The target is a PDZ domain-containing protein from Rodentolepis nana.

Target sequence: MSRGSGNPLGSESTTPTASKQRLHRSASREDRKPSWKGWIRLVKPDPGDSFGIGLSKGLSSRGIYVSAIRPGSVADTSGLLQIYDRILKVNELSTRGRTCREVVAMIRRSSPVLDLFVHRRR

Starting minibinder: MPRGLSAAELRREFLRYLARGRRRPGEDIVIDVDELFRNYRPDSEVLITVRFRDGRIRRSYVMPFREAVRLIARYLRDRRVRRLVITLMAY

Co-folded model of the target and the binder:
């Protein structure tokens, strides 16, 4: 994904590589769903720390996605979360139909442990 | 100086800024003003990221939404802007 500074190719989403080796295919079907869903846990080492997650609501999709990670924050140092990850759940609660403000509030209440169910695409 | 504006007052100010430009906000960049003001309170900490048509990307400092509305309106009227992203910080 381009962020204006170059887009490193397929790093963590590269599970079984079979689809990419032989394809190059005629339609963009090979790329239609190379995605990952999974739980990520972030833990504040200190109650005064912040998770450092910035969220936005997608223009064409209605999902909540990560649009910034503050350098030096818990999210950044963990290495587990990526820009453009879609946040499907915060702890046990779905983000479906919620505003960015509501999801941020759900995250802020999650201290010191934050579980995120994310959908990551390529 | 619009210190301490309520959300309703801030919305009216934002709409005035949008109406002043030569380029209307809906011509190239669509914005739902109601959704915008549902997602952010005046004291929400936001980061503005702008992608220009020439590919350049610019990011603001984190600031209260009340301070960001003028910047948002200015970018929405700027013909060089292709995309504007408002990021809400969750600390």
């Amino acid at each position: 994904m381009s962020r204006g500074s170059g887009n490193p190719l397929g790093s963590e989403s590269t599970t079984p590589t079979a689809s990419k080796q032989r394809l190059h295919r005629s339609a963009s079907r090979e790329d239609r769903k190379p995605s990952w869903k999974g739980w990520i846990r972030l833990v504040k080492p200190d109650p005064g720390d912040s998770f450092g997650i910035g969220l936005s609501k997608g223009l064409s999709s209605r999902g909540i996605y990560v649009s910034a990670i503050r350098p030096g924050s818990v999210a950044d140092t963990s290495g587990l979360l990526q820009i453009y990850d879609r946040i499907l759940k915060v702890n046990e609660l779905s983000t479906r139909g919620r505003t960015c403000r509501e999801v941020v509030a759900m995250i802020r209440r999650s201290s010191p442990v934050l579980d995120l169910f994310v959908h990551r695409r390529r | 100086m619009p210190r301490g504006l309520s959300a309703a007052e801030l919305r009216r100010e934002f709409l005035r800024y949008l109406a002043r430009g030569r380029r209307r906000p809906g011509e190239d960049i669509v914005i739902d003003v109601d959704e915008l003001f549902r997602n952010y309170r005046p004291d929400s900490e936001v980061l503005i990221t702008v992608r220009f048509r020439d590919g350049r990307i610019r990011r603001s400092y984190v600031m209260p939404f009340r301070e960001a509305v003028r910047l948002i309106a200015r970018y929405l009227r700027d013909r060089r802007v292709r995309r504007l992203v408002i990021t809400l910080m969750a600390y």

All structures and changes in binding here are computed predictions, not measurements.

The first variant is Val62Asn, at a binder loop position with no steady target contact. When it is modeled, the complex is about as stable as before. The pose shifts and binder Tyr91 leaves target Ser50, but Asn62 finds no partner either. The starting design remains the parent, meaning the best design so far.

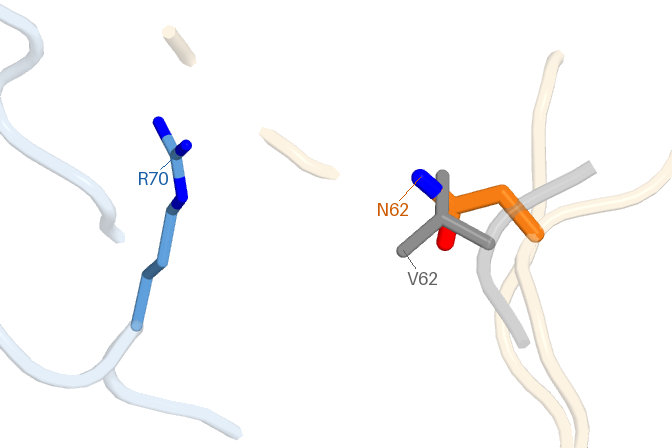
Val62Asn and target Arg70, with the old side chain gray, the new one orange and the target residue blue. In every panel, a dashed line is a polar contact in that particular model; only those that persist from model to model count as bonds in the text.

Leu47Ile changes a residue in the binder's first strand that grazes target Ala68. Bearing it, the binder is predicted to bind with much the same strength. Despite a shifted pose, isoleucine makes the same marginal contact, so branching here probably matters little.

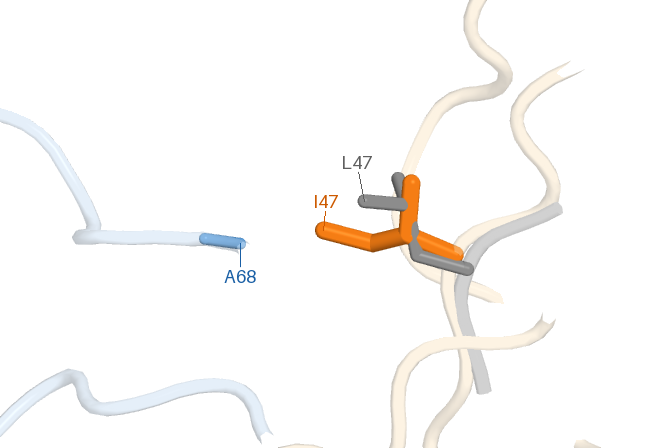
Leu47Ile beside target Ala68.

Thr87Gln sits in the binder's third strand, where threonine packs against target Gly54 and Ser67 and hydrogen-bonds to Ser56 and Ser67. This variant is predicted to bind far worse. No reliable pose emerges, but glutamine may be too long for a spot so close to the target's sheet.

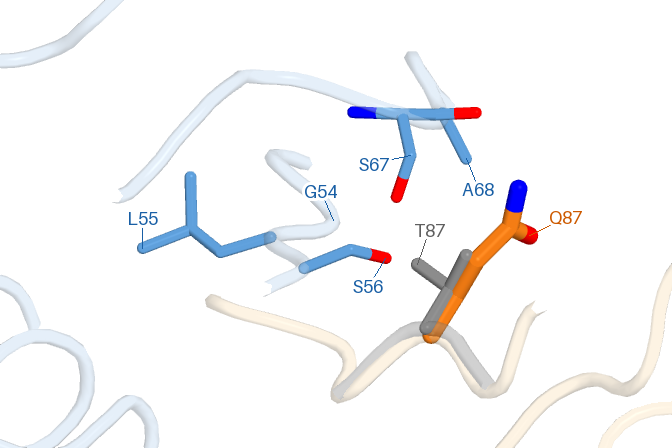
Thr87Gln laid onto the parent's pose, with target Gly54, Ser56 and Ser67.

Tyr91Trp enlarges the binder's C-terminal residue, which lies against target Ser50 and Arg70 and hydrogen-bonds to the latter. The mutation is expected to leave the binder about as potent as the parent. In a shifted pose, tryptophan keeps only the Arg70 packing, suggesting that the hydrogen bond is dispensable.

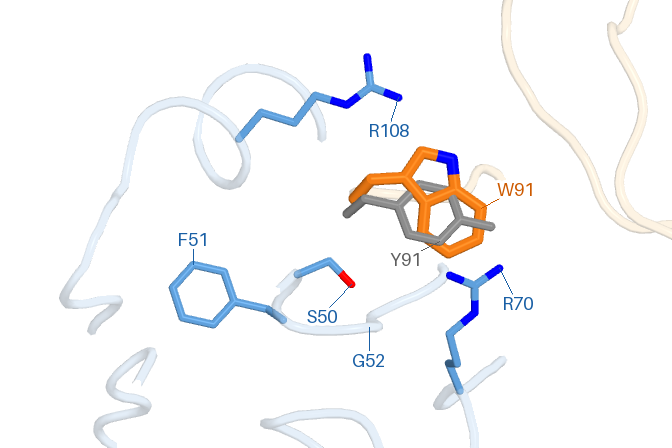
Tyr91Trp with target Ser50, Phe51, Gly52, Arg70 and Arg108.

Thr87Ser removes a methyl group from the binder residue facing target Gly54, Ser56 and Ser67. When it is modeled, the complex is stabilized, and this variant becomes the parent. Serine keeps the Gly54 packing and the Ser67 hydrogen bond, though not the bond to Ser56. As the pose adjusts, binder Ala90 gains a backbone hydrogen bond with target Gly52, while binder Asn39 loses its bond to target Cys100. A smaller side chain plausibly lets the strand settle better, which also fits the glutamine result.

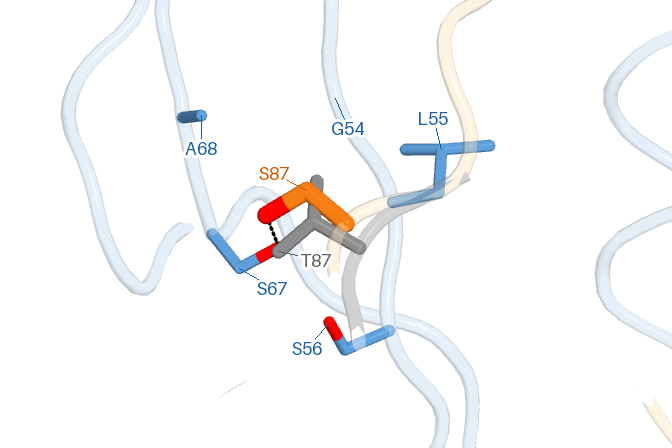
Thr87Ser with target Gly54, Ser56 and Ser67.

Arg24Pro alters a binder loop residue that makes no lasting contact with the target. With this substitution, predicted binding strength is essentially unchanged. The pose moves, but proline also stays off the interface, and any loop stiffening seems to bring no benefit.

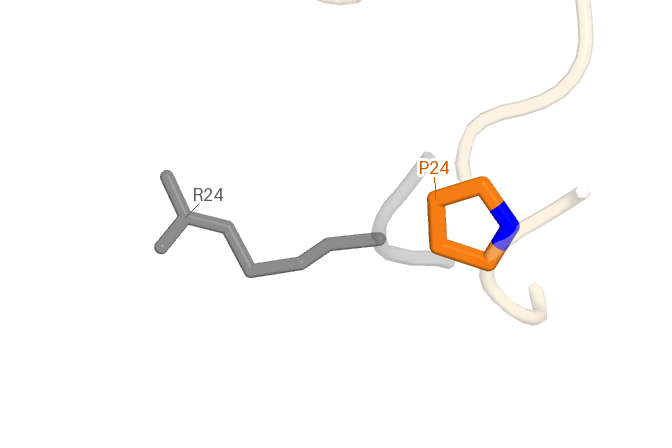
Arg24Pro, with no target residue close enough to draw.

Tyr91Leu removes the binder's terminal ring, which touches target Ser50 and hydrogen-bonds to Arg70. The variant probably binds about equally, by prediction. The pose shifts and leucine only brushes target Lys44, Ser50, Phe51, Gly52 and Arg70, so the ring apparently contributes little.

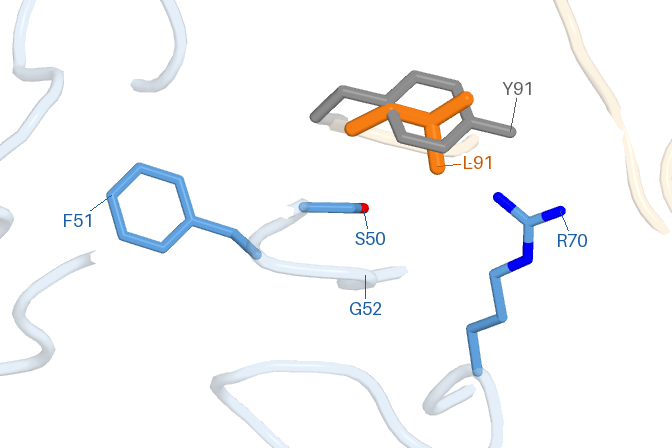
Tyr91Leu with target Ser50, Phe51, Gly52 and Arg70.

Leu88Lys changes a third-strand binder residue that pairs its backbone with target Leu55 and rests against Cys100, Arg101 and Val104. The mutation is predicted to make the binder far less potent than the parent. The binder can no longer be placed with confidence. A likely cause is a positive charge forced into a largely nonpolar site beside an arginine.

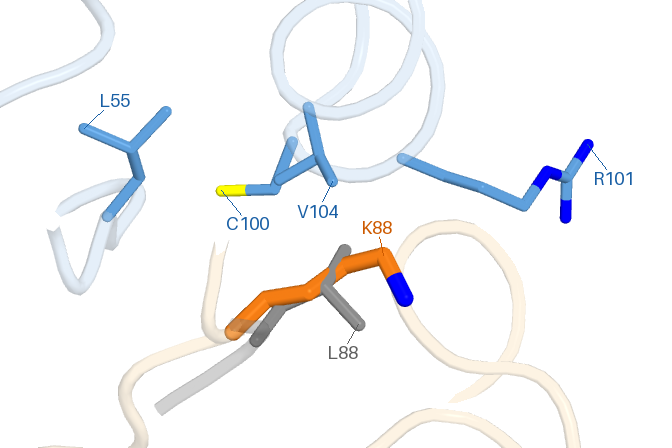
Leu88Lys with target Leu55, Cys100, Arg101 and Val104.

Arg59Met is in the binder's second strand, where arginine has no consistent target partner. When it is modeled, the complex is largely unaffected in stability. Methionine just reaches target Pro71 in a shifted pose, presumably too lightly to matter.

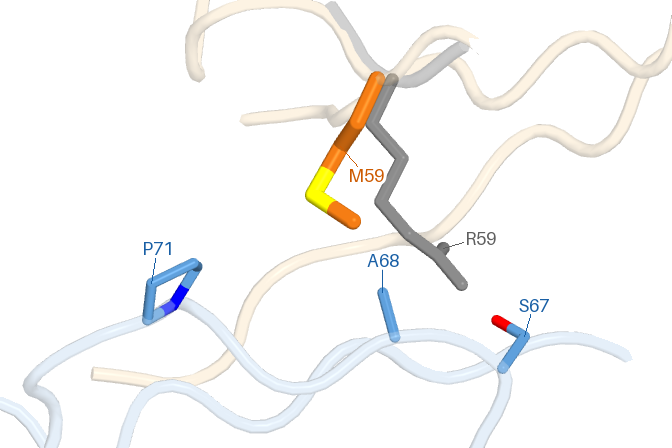
Arg59Met with target Ser67, Ala68 and Pro71.

Arg38Met changes a residue in the binder's second helix whose backbone hydrogen-bonds to target Arg101. Carrying it, the binder is expected to bind about as strongly as the parent. Methionine keeps that bond, which makes sense for a main-chain interaction.

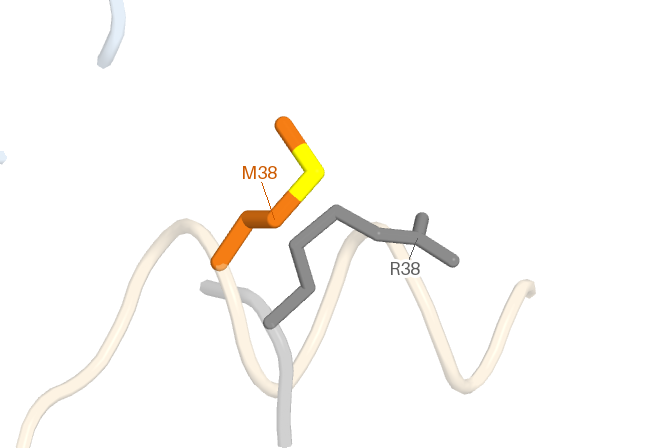
Arg38Met, with no target residue near enough to show.

Leu88Met puts a more flexible nonpolar side chain at the binder position facing target Cys100, Arg101 and Val104. This variant is predicted to bind about equally well. Methionine retains that packing and the backbone pairing with target Leu55, though the pose shifts and binder Tyr91 loses its bond to target Arg70. Taken with lysine, this suggests that the site needs hydrophobicity more than leucine's exact shape.

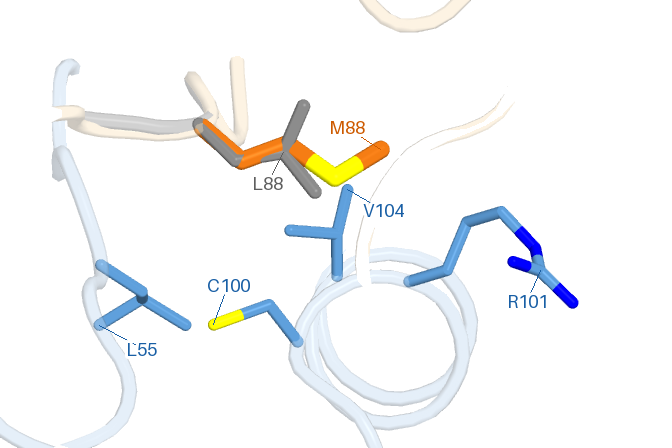
Leu88Met with target Leu55, Cys100, Arg101 and Val104.

Arg41Gly strips the side chain from a binder loop residue lying against target Arg101. The prediction is a more potent binder, so the mutation joins Thr87Ser in the parent. Glycine hardly contacts Arg101, but binder Glu35 regains a salt bridge with target Lys57, and binder Asn39 now packs against target Lys57 and Thr99. Binder Tyr91 loses its bond to target Arg70. Relieving repulsion between two arginines may help the second helix seat itself, and glycine's flexibility could contribute too.

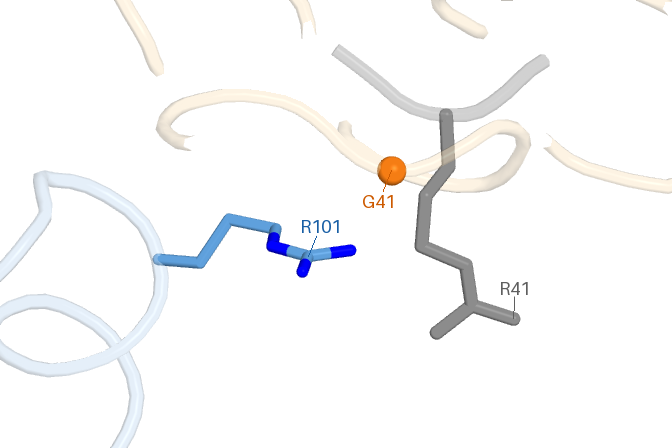
Arg41Gly beside target Arg101.

Tyr40Ala trims the neighboring binder residue, which only skims target Leu55 and Arg101. When it is modeled, the complex is stabilized, and the mutation is carried forward. Alanine keeps a faint contact with Arg101. Binder Arg38 gains packing against target Thr99, while binder Leu88 loses it with target Val104. Perhaps the bulky ring hinders the loop's fit, although the contacts don't settle this.

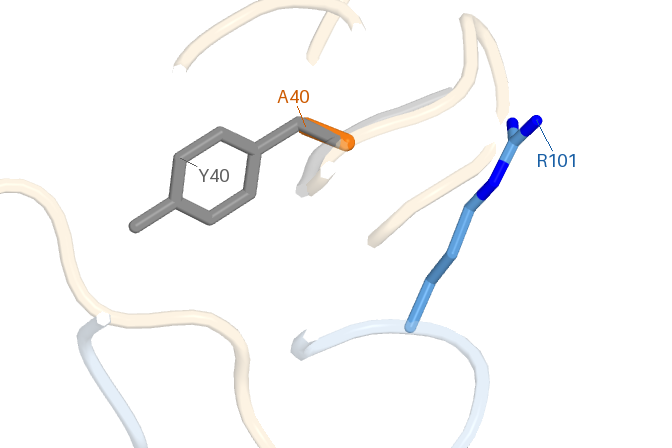
Tyr40Ala beside target Arg101, with the old binder laid onto the new pose.

Leu18Ala shortens a residue in the binder's first helix that has no steady contact with the target. Bearing it, the binder shows about the same computed binding strength. Alanine makes no contact either, and the fold apparently tolerates the smaller side chain.

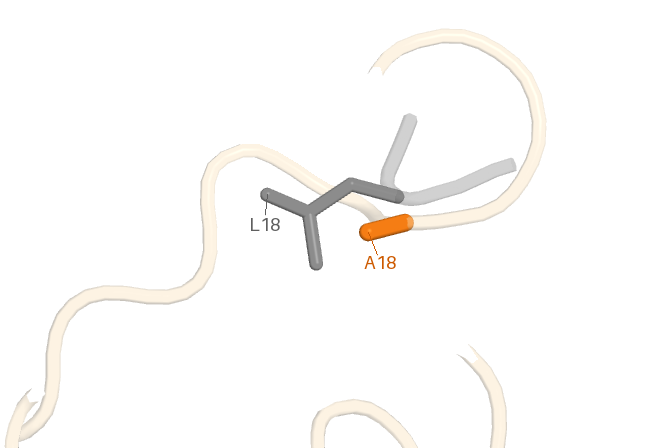
Leu18Ala, with no target residue in drawing range.

Tyr91Asp puts an acid at the binder's C-terminus, where tyrosine now packs only against target Ser50. The variant is expected to bind about equally. In a shifted pose, aspartate packs against and hydrogen-bonds to Ser50, forms a salt bridge with target Arg70, and bonds through its backbone to target Lys44 and Phe51. These contacts don't explain the flat result, though the cost of desolvating and ordering a charged chain end may offset them.

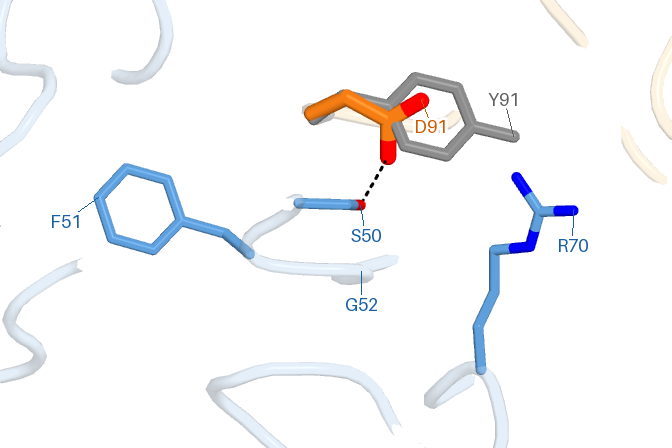
Tyr91Asp with target Ser50, Phe51, Gly52 and Arg70.

Arg24Pro comes up again on the current parent, where this binder loop residue still lacks a target partner. It is predicted to leave potency about the same. Proline again makes no steady contact, and although the pose shifts and binder Leu88 regains target Val104, that seems insufficient to help.

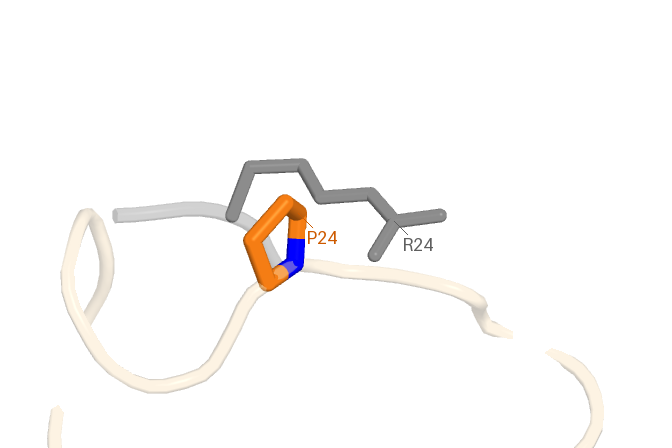
Arg24Pro, with the old binder laid onto the new pose and no target residue close enough to draw.

Ile48Val shortens a first-strand binder residue that doesn't engage the target. When it is modeled, the stability of the complex is essentially unaffected. Valine likewise makes no steady contact, and it probably suits the strand just as well.

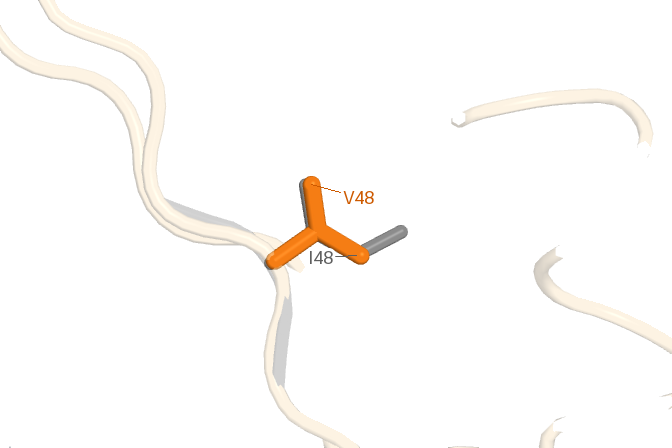
Ile48Val, with no target residue near enough to show.

Ser44Lys lengthens a binder loop residue that lightly touches target Arg101. Bearing it, the binder is predicted to bind far less strongly. Lysine packs against Arg101 and brings its charge close to target Arg108. Repulsion is the likely cause, outweighing the restored contact between binder Leu88 and target Val104.

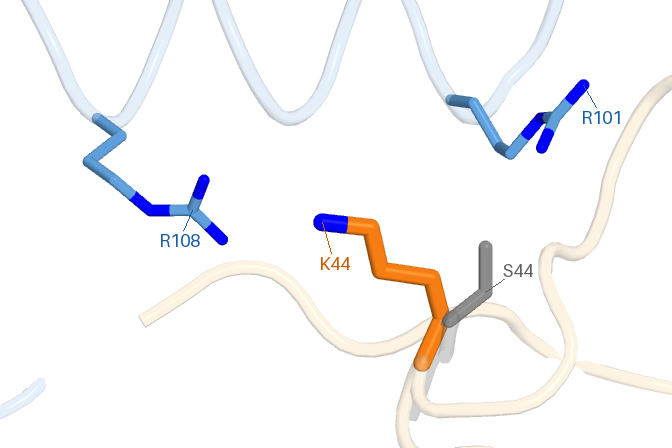
Ser44Lys with target Arg101 and Arg108.

The best design overall is Tyr40Ala/Arg41Gly/Thr87Ser. It is predicted to bind far better than the starting design, with a confidently modeled interface.

Final sequence: MPRGLSAAELRREFLRYLARGRRRPGEDIVIDVDELFRNAGPDSEVLITVRFRDGRIRRSYVMPFREAVRLIARYLRDRRVRRLVISLMAY

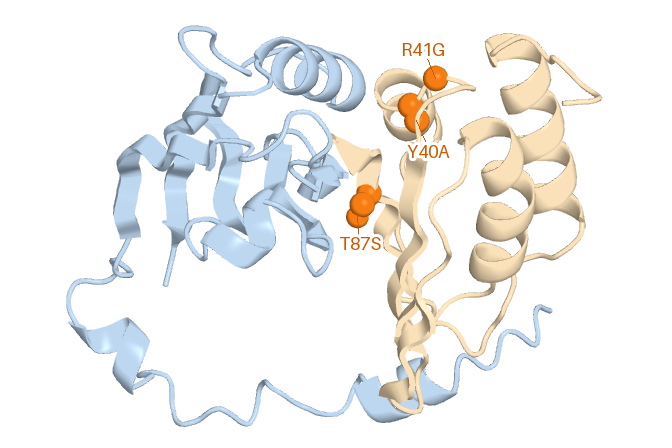
The final complex, with the target pale blue, the binder pale orange and the side chains that differ from the start as orange spheres.

For this target, the predictions favor a binder strand running along target Gly52 to Ser56, held by backbone hydrogen bonds from binder Ile86, Leu88 and Ala90. Binder position 87 does best with a small side chain that can hydrogen-bond to target Ser67, with serine ahead of threonine. Position 88 wants leucine or methionine against target Cys100 and Arg101. Binder Met89 lies against target Ile53, Gly54 and Arg70, and binder Ala90 against target Val104 and Ile107, but neither is varied here.

A second patch comes from binder Glu35, Arg38 and Asn39, which meet target Lys57 and Thr99 to Arg101. The predictions favor small, uncharged residues just after it, at binder positions 40 and 41, and are largely indifferent among the side chains tried at 91. They argue against a long side chain like glutamine at 87, and against positive charge at binder positions 41, 44 and 88, near target Arg101 or Arg108.